Antibody Fv variants against a bacterial IrrE N-terminal-like domain-containing protein

Target sequence: MTTKSIISAALKLRREYGNIYNLIRDKGIILKYVDLDSSIRGLSVDNVIFINSSISSFEKEFVIAHEVGHYEFHDDSIRQFSKIEAFKGSREETQANLFATIFLQAKYKDCDNNDEIQKIINYVWCNYLNFK

Starting Fv: VH: QVQLVQSGAEVKKPGSSVKVSCKASGGSFSYSIFHWVRQAPGQGLEYLGYIFPFVGFSNYNEKFKGRVTITADKSTSTAYMELSSLRSEDTAVYYCARRDLLSSRGGLEYWGQGTMVTVSS VL: DVVMTQSPLSLPVTLGQPASISCRSSQSLVGNGLTISLYWFQQRPGQSPRRLIYKGSNRDSGVPDRFSGSGSGTDFTLKISRVEAEDVGVYYCMQSVQGIRTFGQGTKLEIK

A model of the two together, with the target as the first chain:
């Protein structure tokens, strides 16, 4: 799966569905909010996405989009527990972060803030989108 | 060491229910998926469904929907499969199998010894 | 439902000779990130199934190197380079691309 093909797919899905919540509804993806350990933002099993209820509204949206990336591009019916980190992860985790960044139209912002999700977005821009 | 120990063999009458237990040791019980698979005598493997104990989410093979219930008890590290309205064709060995969600390997990683359930009048 | 079809269903083999088992799926088991959601299991007579191959081609711990898995898309193969007496049993492929797993019918390997 190439960077270009992930970007193209994310843009197509954005045009088709408008936002991530329309996408999950229309694809039959079940969203559940649960209390998880603070180190866990989200995880997915089959067509069910579990989101930690303690995270911020924007963080929830990014984590949902990240798990949708797994659903669209990674055919394992059970996805690994995911702690989203800007500087490490498997190829699959990086692809999910790229998908989420493009689908949500997330932008690069100054890298010295303490927002862990923004660090991931900035990493995607710096390493895959050639912008700063 | 991951181990799965199942309850003993059972003989049941048609129309009754059976509940098979699967006690897990080792690894993280909550961050594992517990699967149930059966095998009728001389036949292949047939998948029943699974449970994710961390949140209590279960999913079932449509063939058995309405008759199968899969549960877990985190305090005893035990998964359960209950099959109701038993028929003679439900005679099989019932296996539990475990996938550790922290493992990159996937699939049905560890298997219990099996529980023979015989349904006869 | 993803239908898994194995051939042959019965495989008599002379000791020391190679064996090959085919598994076909009704839909692709390969994700866009090239992850393969196919597994092979061995069930010796009177025993529980044992995972042999995970994610298409990876041997599990303790599996002899005479076992190999290959294939992509919808077509997969389990090979045994030199069959030994301990290899007698039934071999199953399984898909995990869907939430409900499905198995092939099984291939019974016997020494002739």
């Amino acid at each position: 799966m190439t960077t270009k093909s992930i970007i193209s797919a994310a843009l197509k899905l954005r045009r088709e569905y408008g936002n991530i919540y329309n996408l999950i509804r229309d694809k039959g993806i079940i969203l559940k909010y649960v209390d998880l350990d603070s180190s866990i933002r989200g995880l997915s099993v089959d067509n069910v996405i579990f989101i930690n209820s303690s995270i911020s509204s924007f963080e929830k949206e990014f984590v949902i989009a990240h798990e949708v990336g797994h659903y669209e591009f990674h055919d394992d019916s059970i996805r690994q527990f995911s702690k989203i980190e800007a500087f490490k992860g498997s190829r699959e985790e990086t692809q999910a972060n790229l998908f989420a960044t493009i689908f949500l139209q997330a932008k690069y912002k100054d890298c010295d803030n303490n927002d862990e999700i923004q660090k991931i977005i900035n990493y995607v821009w710096c390493n895959y989108l050639n912008f700063k | 060491q991951v181990q799965l120990v199942q309850s003993g063999a059972e003989v049941k009458k048609p129309g009754s229910s059976v509940k098979v237990s699967c006690k897990a040791s080792g690894g993280s019980f909550s961050y594992s998926i517990f699967h149930w698979v059966r095998q009728a005598p001389g036949q292949g493997l047939e998948y029943l469904g699974y449970i994710f104990p961390f949140v209590g989410f279960s999913n079932y093979n449509e063939k058995f929907k309405g008759r199968v219930t899969i549960t877990a008890d985190k305090s005893t590290s035990t998964a359960y499969m209950e099959l109701s309205s038993l028929r003679s064709e439900d005679t099989a060995v019932y296996y539990c199998a475990r996938r550790d969600l922290l493992s990159s390997r996937g699939g049905l990683e560890y298997w219990g010894q099996g529980t023979m359930v015989t349904v006869s009048s | 439902d993803v239908v898994m079809t194995q051939s042959p269903l019965s495989l008599p083999v002379t000791l020391g000779q190679p064996a090959s088992i085919s598994c076909r799926s009704s839909q692709s088991l390969v994700g866009n990130g090239l992850t393969i959601s196919l597994y092979w299991f061995q069930q010796r007579p009177g025993q529980s199934p044992r995972r042999l191959i995970y994610k298409g081609s990876n041997r599990d711990s303790g599996v002899p190197d005479r076992f190999s898995g290959s294939g992509s898309g919808t077509d997969f193969t389990l090979k045994i380079s030199r069959v030994e007496a301990e290899d007698v049993g039934v071999y199953y492929c399984m898909q995990s691309v869907q939430g409900i797993r499905t198995f092939g019918q099984g291939t019974k390997l016997e020494i002739k």

The site on this IrrE-like protein includes a hydrophobic patch around Leu43, Val45, Val48 and Phe50, with Asp46 in a neighboring loop. It also takes in a helix ending at Tyr71, Glu72 and Phe73, and the acidic loop that follows, from His74 to Gln80.

Binder residues are marked HC (heavy chain) or LC (light chain) and numbered sequentially along each chain; unmarked residues are the target's. All structures here are computed, so every effect on binding is a prediction rather than a measurement. Each round modifies the best design so far, called the template, and only a variant that scores above it replaces it.

Round 1. HC Phe54 rests on Leu36, HC Arg99 grazes Asp76 and Ile78, and LC Ser37 grazes Asp75 and Asp76. What does HC F54L + HC R99Q + LC S37Y do?

Prediction: Computed binding goes down sharply. The variant has no reliable placement on the target, so contacts cannot say which change is responsible.

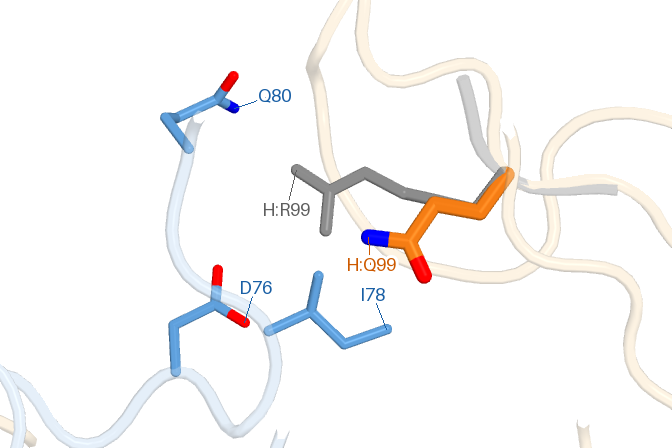
HC R99Q near Asp76, Ile78 and Gln80, with the old side chain gray, the new one orange and target residues blue. Dashes in these pictures mark polar contacts in a single prediction; only those that persist from model to model count as bonds in the text.

Round 2. What happens with LC S37Y alone, replacing the serine at the edge of Asp75 and Asp76?

Prediction: It scores far below the template, again without a dependable pose. This tyrosine could by itself account for round 1.

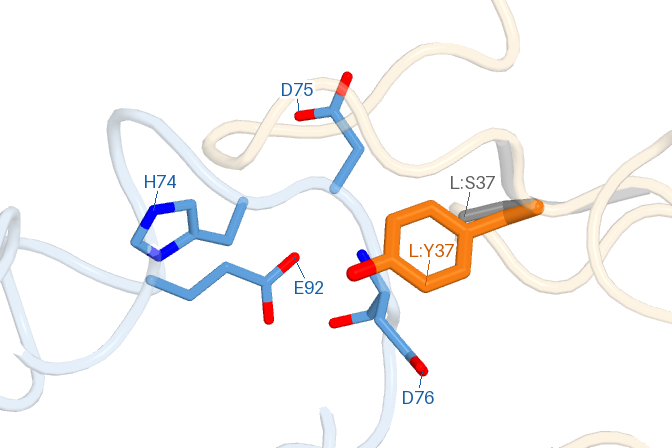
LC S37Y near His74, Asp75 and Asp76.

Round 3. HC His35 makes no lasting contact, HC Val55 lies against Val34 and Phe50, and LC Ser37 borders the aspartates. How does HC H35V + HC V55F + LC S37Y fare?

Prediction: Predicted affinity falls steeply, and the pose is uncertain. With LC Tyr37 present, the HC changes cannot be judged.

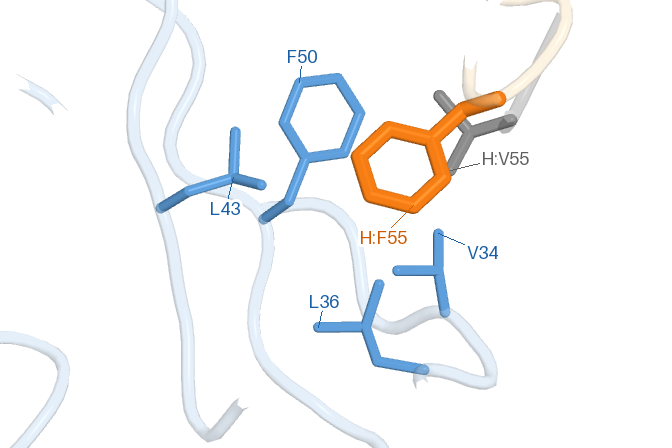
HC V55F near Val34, Leu36, Leu43 and Phe50.

Round 4. LC Val97, in CDR-L3, only brushes Asp75. Does LC V97T matter?

Prediction: Computed binding is about unchanged, and the template stays. The similarly sized threonine holds no steady contact, suggesting a peripheral position.

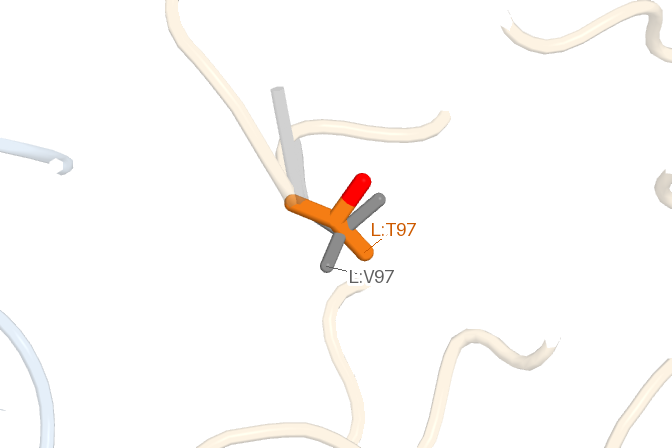
LC V97T, with no target residue close enough to draw.

Round 5. HC Phe54 rests on Leu36, HC Ser104 has no stable partner, and the backbone of LC Gly31 hydrogen-bonds to Asp75. What follows from HC F54L + HC S104P + LC G31R?

Prediction: The variant scores above the template and replaces it. The pose shifts, and LC Arg31 lies along Tyr71 and Glu72, hydrogen-bonding to the Tyr71 backbone. HC Leu54 and HC Pro104 touch the target only lightly, while the HC Gly107 backbone gains a bond to Asp76. A long cationic side chain plausibly suits this acidic helix end, though its effect is not isolated.

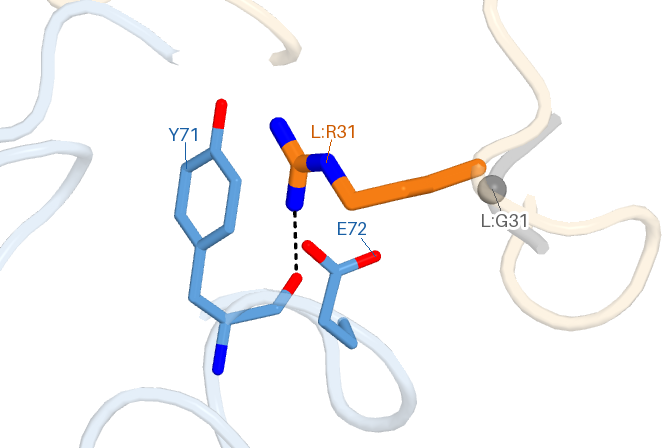
LC G31R near Tyr71 and Glu72.

Round 6. HC Pro104 grazes Ser77, HC Gly107 bonds to Asp76, and LC Ser37 now hydrogen-bonds to Asp75. Where does HC P104S + HC G107S + LC S37W rank?

Prediction: Predicted affinity rises, and all three changes carry forward. LC Trp37 packs against Asp75 and Asp76, while both new serines make only light contact. HC Tyr50 gains a hydrogen bond to Asn47. The broad indole may cover the loop better than serine does, and bulk alone seems not to explain round 2, although the background differs.

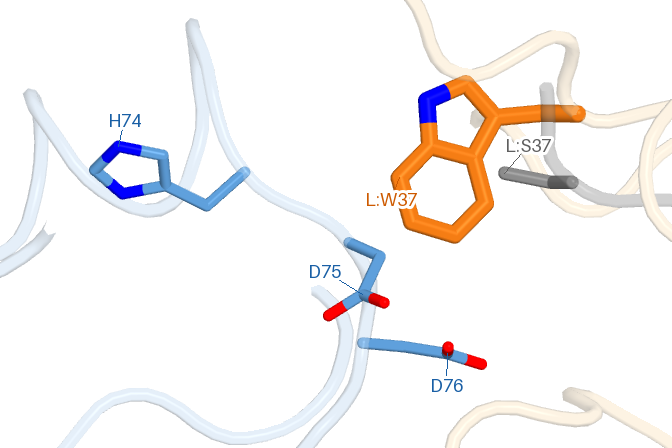
LC S37W near His74, Asp75 and Asp76.

Round 7. LC Asn32 contacts Ala9 and Phe73 and hydrogen-bonds to Glu72, LC Leu34 rests on Met1, and LC Gly99 skims Asp46 and Asn47. What about LC N32K + LC L34V + LC G99Y?

Prediction: This is a much poorer predicted binder, with no trustworthy pose. Lost bonding to Glu72 or crowding near Asp46 could be responsible.

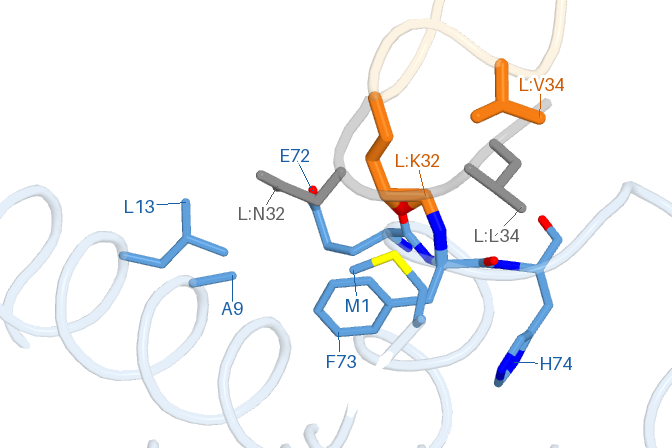
LC N32K + LC L34V near Met1, Ala9, Glu72 and Phe73.

Round 8. LC Val30 has no lasting contact, and LC Trp37 covers Asp75 and Asp76. How does LC V30L + LC W37Y compare?

Prediction: Computed binding goes down. LC Leu30 stays unengaged. LC Tyr37 bonds to the His74 backbone and keeps Asp75 but no longer covers Asp76, and HC Tyr50 loses contacts at Asp46 and Asn47. The new hydrogen bond apparently does not make up for these losses.

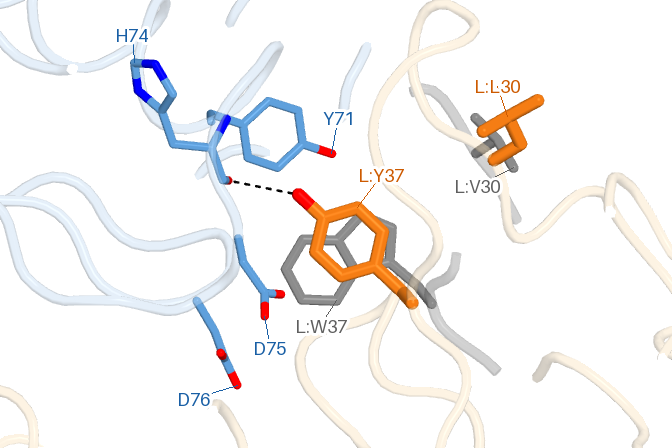
LC V30L + LC W37Y near Tyr71, His74, Asp75 and Asp76.

Round 9. HC Tyr50 hydrogen-bonds to Asp46 and Asn47. HC Leu101 contacts Val45 and Ile78 and pairs backbones with Ile78, which HC Leu102 brushes. What does HC Y50N + HC L101Y + HC L102I do?

Prediction: It scores below the template. HC Asn50 hardly reaches Asp46, HC Tyr101 keeps only the packing against Ile78, and HC Ile102 disengages. Asparagine is probably too short for the old bonds, and tyrosine may fit less well than leucine beside Val45.

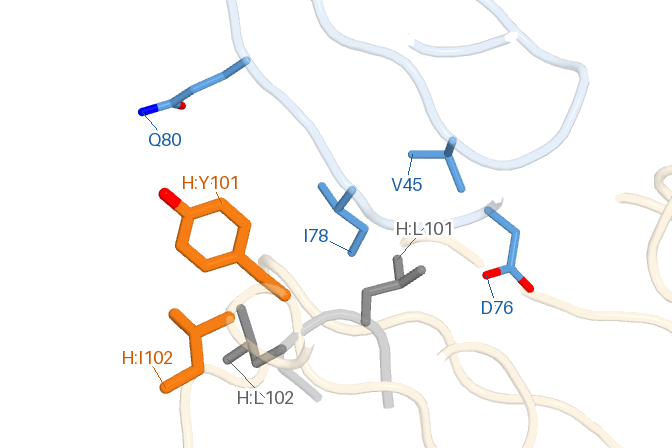
HC L101Y + HC L102I near Val45, Asp76, Ile78 and Gln80.

Round 10. LC Arg31 engages Tyr71 and Glu72, and LC Leu34 rests on Met1. What is the effect of LC R31Y + LC L34W?

Prediction: Predicted affinity falls sharply, and no clear pose emerges. Losing the positive charge near Glu72 may matter, as may fitting two large rings into CDR-L1.

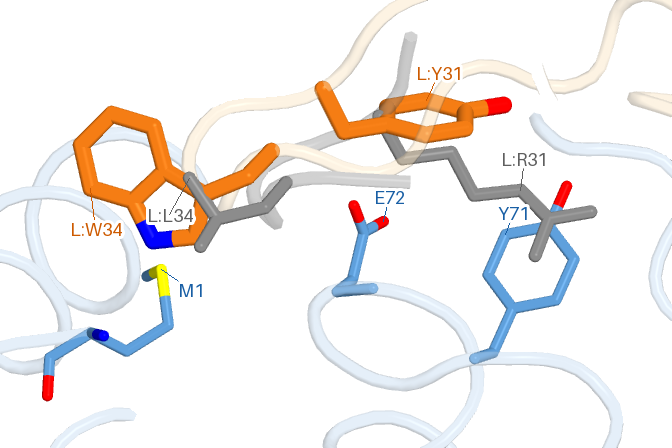
LC R31Y + LC L34W near Met1, Tyr71 and Glu72.

Round 11. HC Leu54 currently has no steady contact. What happens when HC L54F returns it to phenylalanine?

Prediction: Computed binding goes up, giving a new template. HC Phe54 only grazes Leu36. The gain belongs to this single change, perhaps through the ring's longer reach, but so light a contact does not fully explain it.

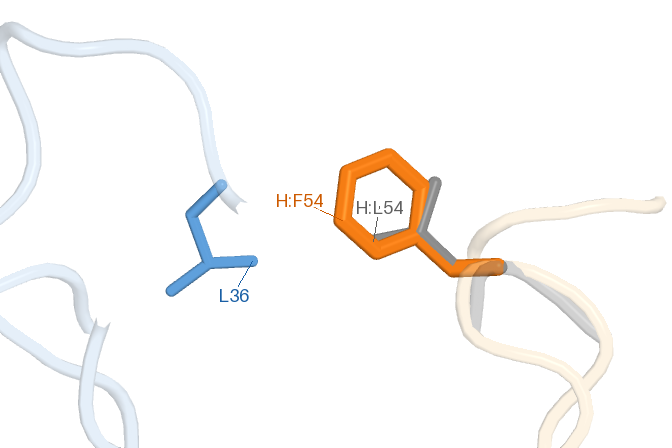
HC L54F near Leu36.

Round 12. HC Phe54 grazes Leu36, LC Ile36 has no stable partner, and LC Trp37 covers Asp75 and Asp76. How does HC F54L + LC I36T + LC W37Y fare?

Prediction: The variant scores far below the template. HC Leu54 skims Leu36 and Leu43, LC Thr36 is unengaged, and LC Tyr37 contacts both aspartates and the His74 backbone. HC Tyr50 again loses contacts. The direction agrees with rounds 8 and 11, but the contacts leave the size unexplained.

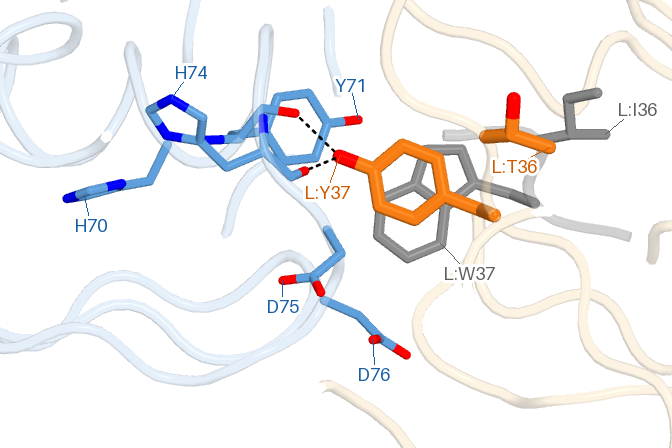
LC I36T + LC W37Y near Tyr71, His74, Asp75 and Asp76.

Round 13. HC Ile33 sits against Val45, and HC Arg99 forms a salt bridge with Asp76 and bonds to its backbone. What follows from HC I33T + HC R99H?

Prediction: The result is a better predicted binder and becomes the template. HC His99 packs against Asp76 and hydrogen-bonds to it, while HC Thr33 just reaches Val45. HC Phe52 and HC Phe54 now settle on Leu43, and HC Tyr31 bonds to Gln80. The smaller side chains may let neighboring residues seat better, outweighing the lost salt bridge.

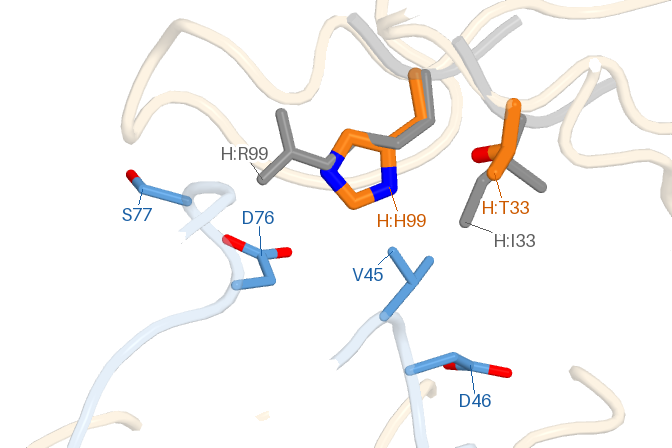
HC I33T + HC R99H near Val45, Asp46, Asp76 and Ser77.

Round 14. HC Leu102 brushes Ile78, and LC Lys55 forms salt bridges with Asp75 and Asp76. Where does HC L102Q + LC K55S rank?

Prediction: Predicted affinity falls. HC Gln102 makes fuller contact with Ile78, but LC Ser55 scarcely reaches Asp75. Removing a positive charge from beside the aspartates is the likelier cause.

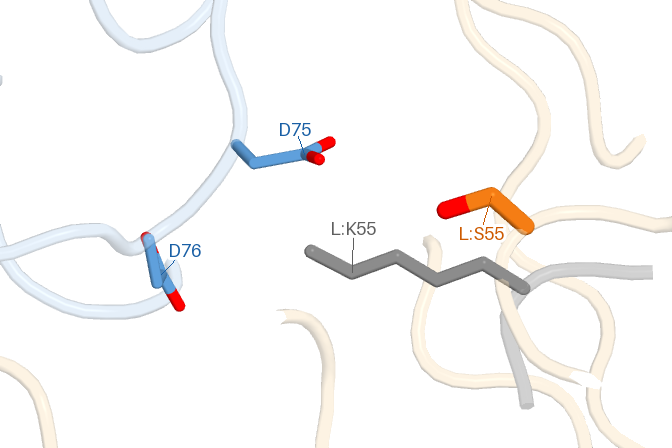
LC K55S near Asp75 and Asp76.

Round 15. HC Thr33 grazes Val45, HC Leu102 brushes Ile78, and LC Asn32 bonds to Glu72 and contacts Phe73. What about HC T33S + HC L102N + LC N32P?

Prediction: It is a poorer predicted binder. HC Ser33 loses Val45, and HC Asn102 stays marginal. LC Pro32 keeps the packing but none of the hydrogen bonds. Proline has neither a backbone NH nor a polar side chain, which probably contributes.

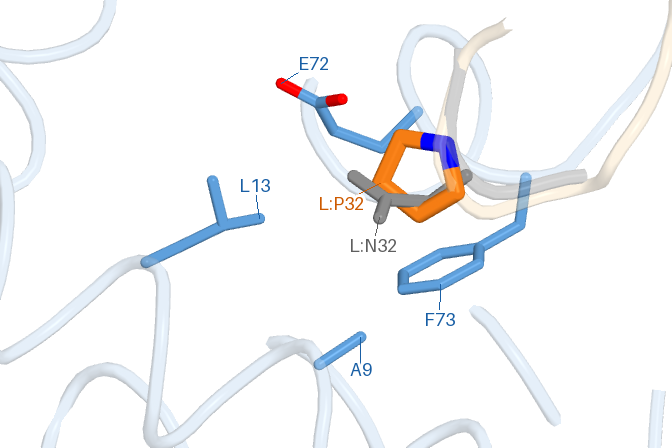
LC N32P near Ala9, Leu13, Glu72 and Phe73.

Round 16. HC Tyr31 contacts Ile78 and Gln80, HC Phe57 lies across Lys32, Val48 and Phe50, and LC Arg31 engages Tyr71 and Glu72. What does HC Y31W + HC F57R + LC R31S do?

Prediction: Computed binding goes down steeply, leaving no credible pose. Arginine would face hydrophobic residues and the like-charged Lys32, and serine is probably too short for the helix end, but the individual effects are unresolved.

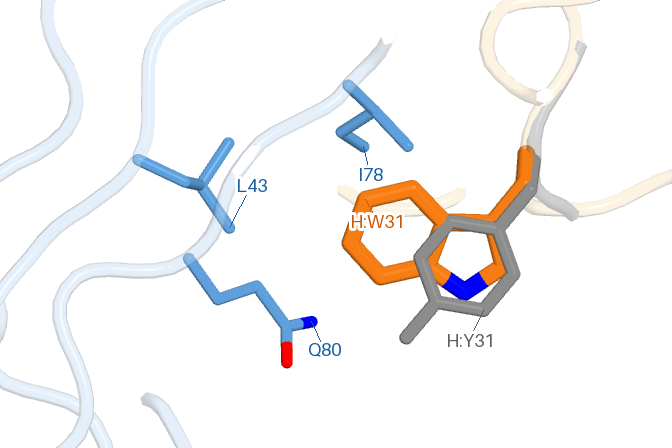
HC Y31W near Leu43, Ile78 and Gln80.

Round 17. HC Phe54 rests on Leu43, and LC Thr35 skims His74 and Asp75. How does HC F54L + LC T35S compare?

Prediction: The pair scores below the template. HC Leu54 only grazes Leu43, LC Ser35 disengages, and HC His99 and HC Ser104 lose hydrogen bonds to the acidic loop. Round 11 suggests that the missing ring is at least partly responsible.

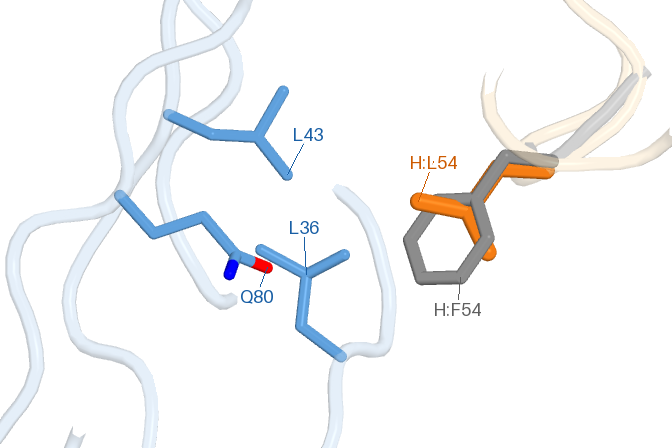
HC F54L near Leu36, Leu43 and Gln80.

The best design is the template from round 13, which scores far above the start and has a confidently modeled interface. It differs from the start by HC I33T + HC R99H + HC G107S + LC G31R + LC S37W.

Its sequence: VH: QVQLVQSGAEVKKPGSSVKVSCKASGGSFSYSTFHWVRQAPGQGLEYLGYIFPFVGFSNYNEKFKGRVTITADKSTSTAYMELSSLRSEDTAVYYCARHDLLSSRGSLEYWGQGTMVTVSS VL: DVVMTQSPLSLPVTLGQPASISCRSSQSLVRNGLTIWLYWFQQRPGQSPRRLIYKGSNRDSGVPDRFSGSGSGTDFTLKISRVEAEDVGVYYCMQSVQGIRTFGQGTKLEIK

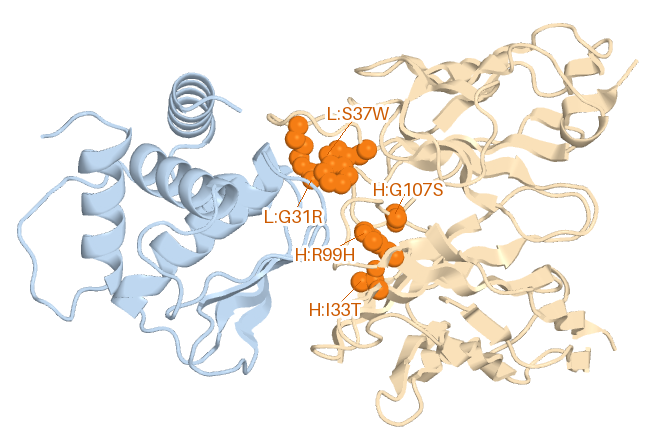
The whole complex, with the target pale blue, the binder pale orange and side chains that differ from the start as orange spheres.

On the hydrophobic strands, the predictions favor a nonpolar CDR-H2 face of HC Phe52, HC Phe54, HC Val55 and HC Phe57, with phenylalanine preferred to leucine at HC 54. Beside it, HC Tyr50 and LC Arg101 give Asp46 a hydrogen bond and a salt bridge, HC Leu101 spans Val45 and Ile78, and HC Tyr31 reaches Ile78 and Gln80.

At the acidic loop they favor a broad ring in LC Trp37, a positive charge in LC Lys55, and hydrogen bonds from HC His99, HC Ser103 and HC Ser104. At the helix end they favor the long, cationic LC Arg31, with LC Asn32 and LC Gly33 bonding to Glu72.

The predictions argue most directly against tyrosine at LC 37 and leucine at HC 54. From combined changes only, they also discourage removing the charge at LC 31 or LC 55, shortening HC Tyr50, placing a charge at HC 57, and putting lysine or proline at LC 32.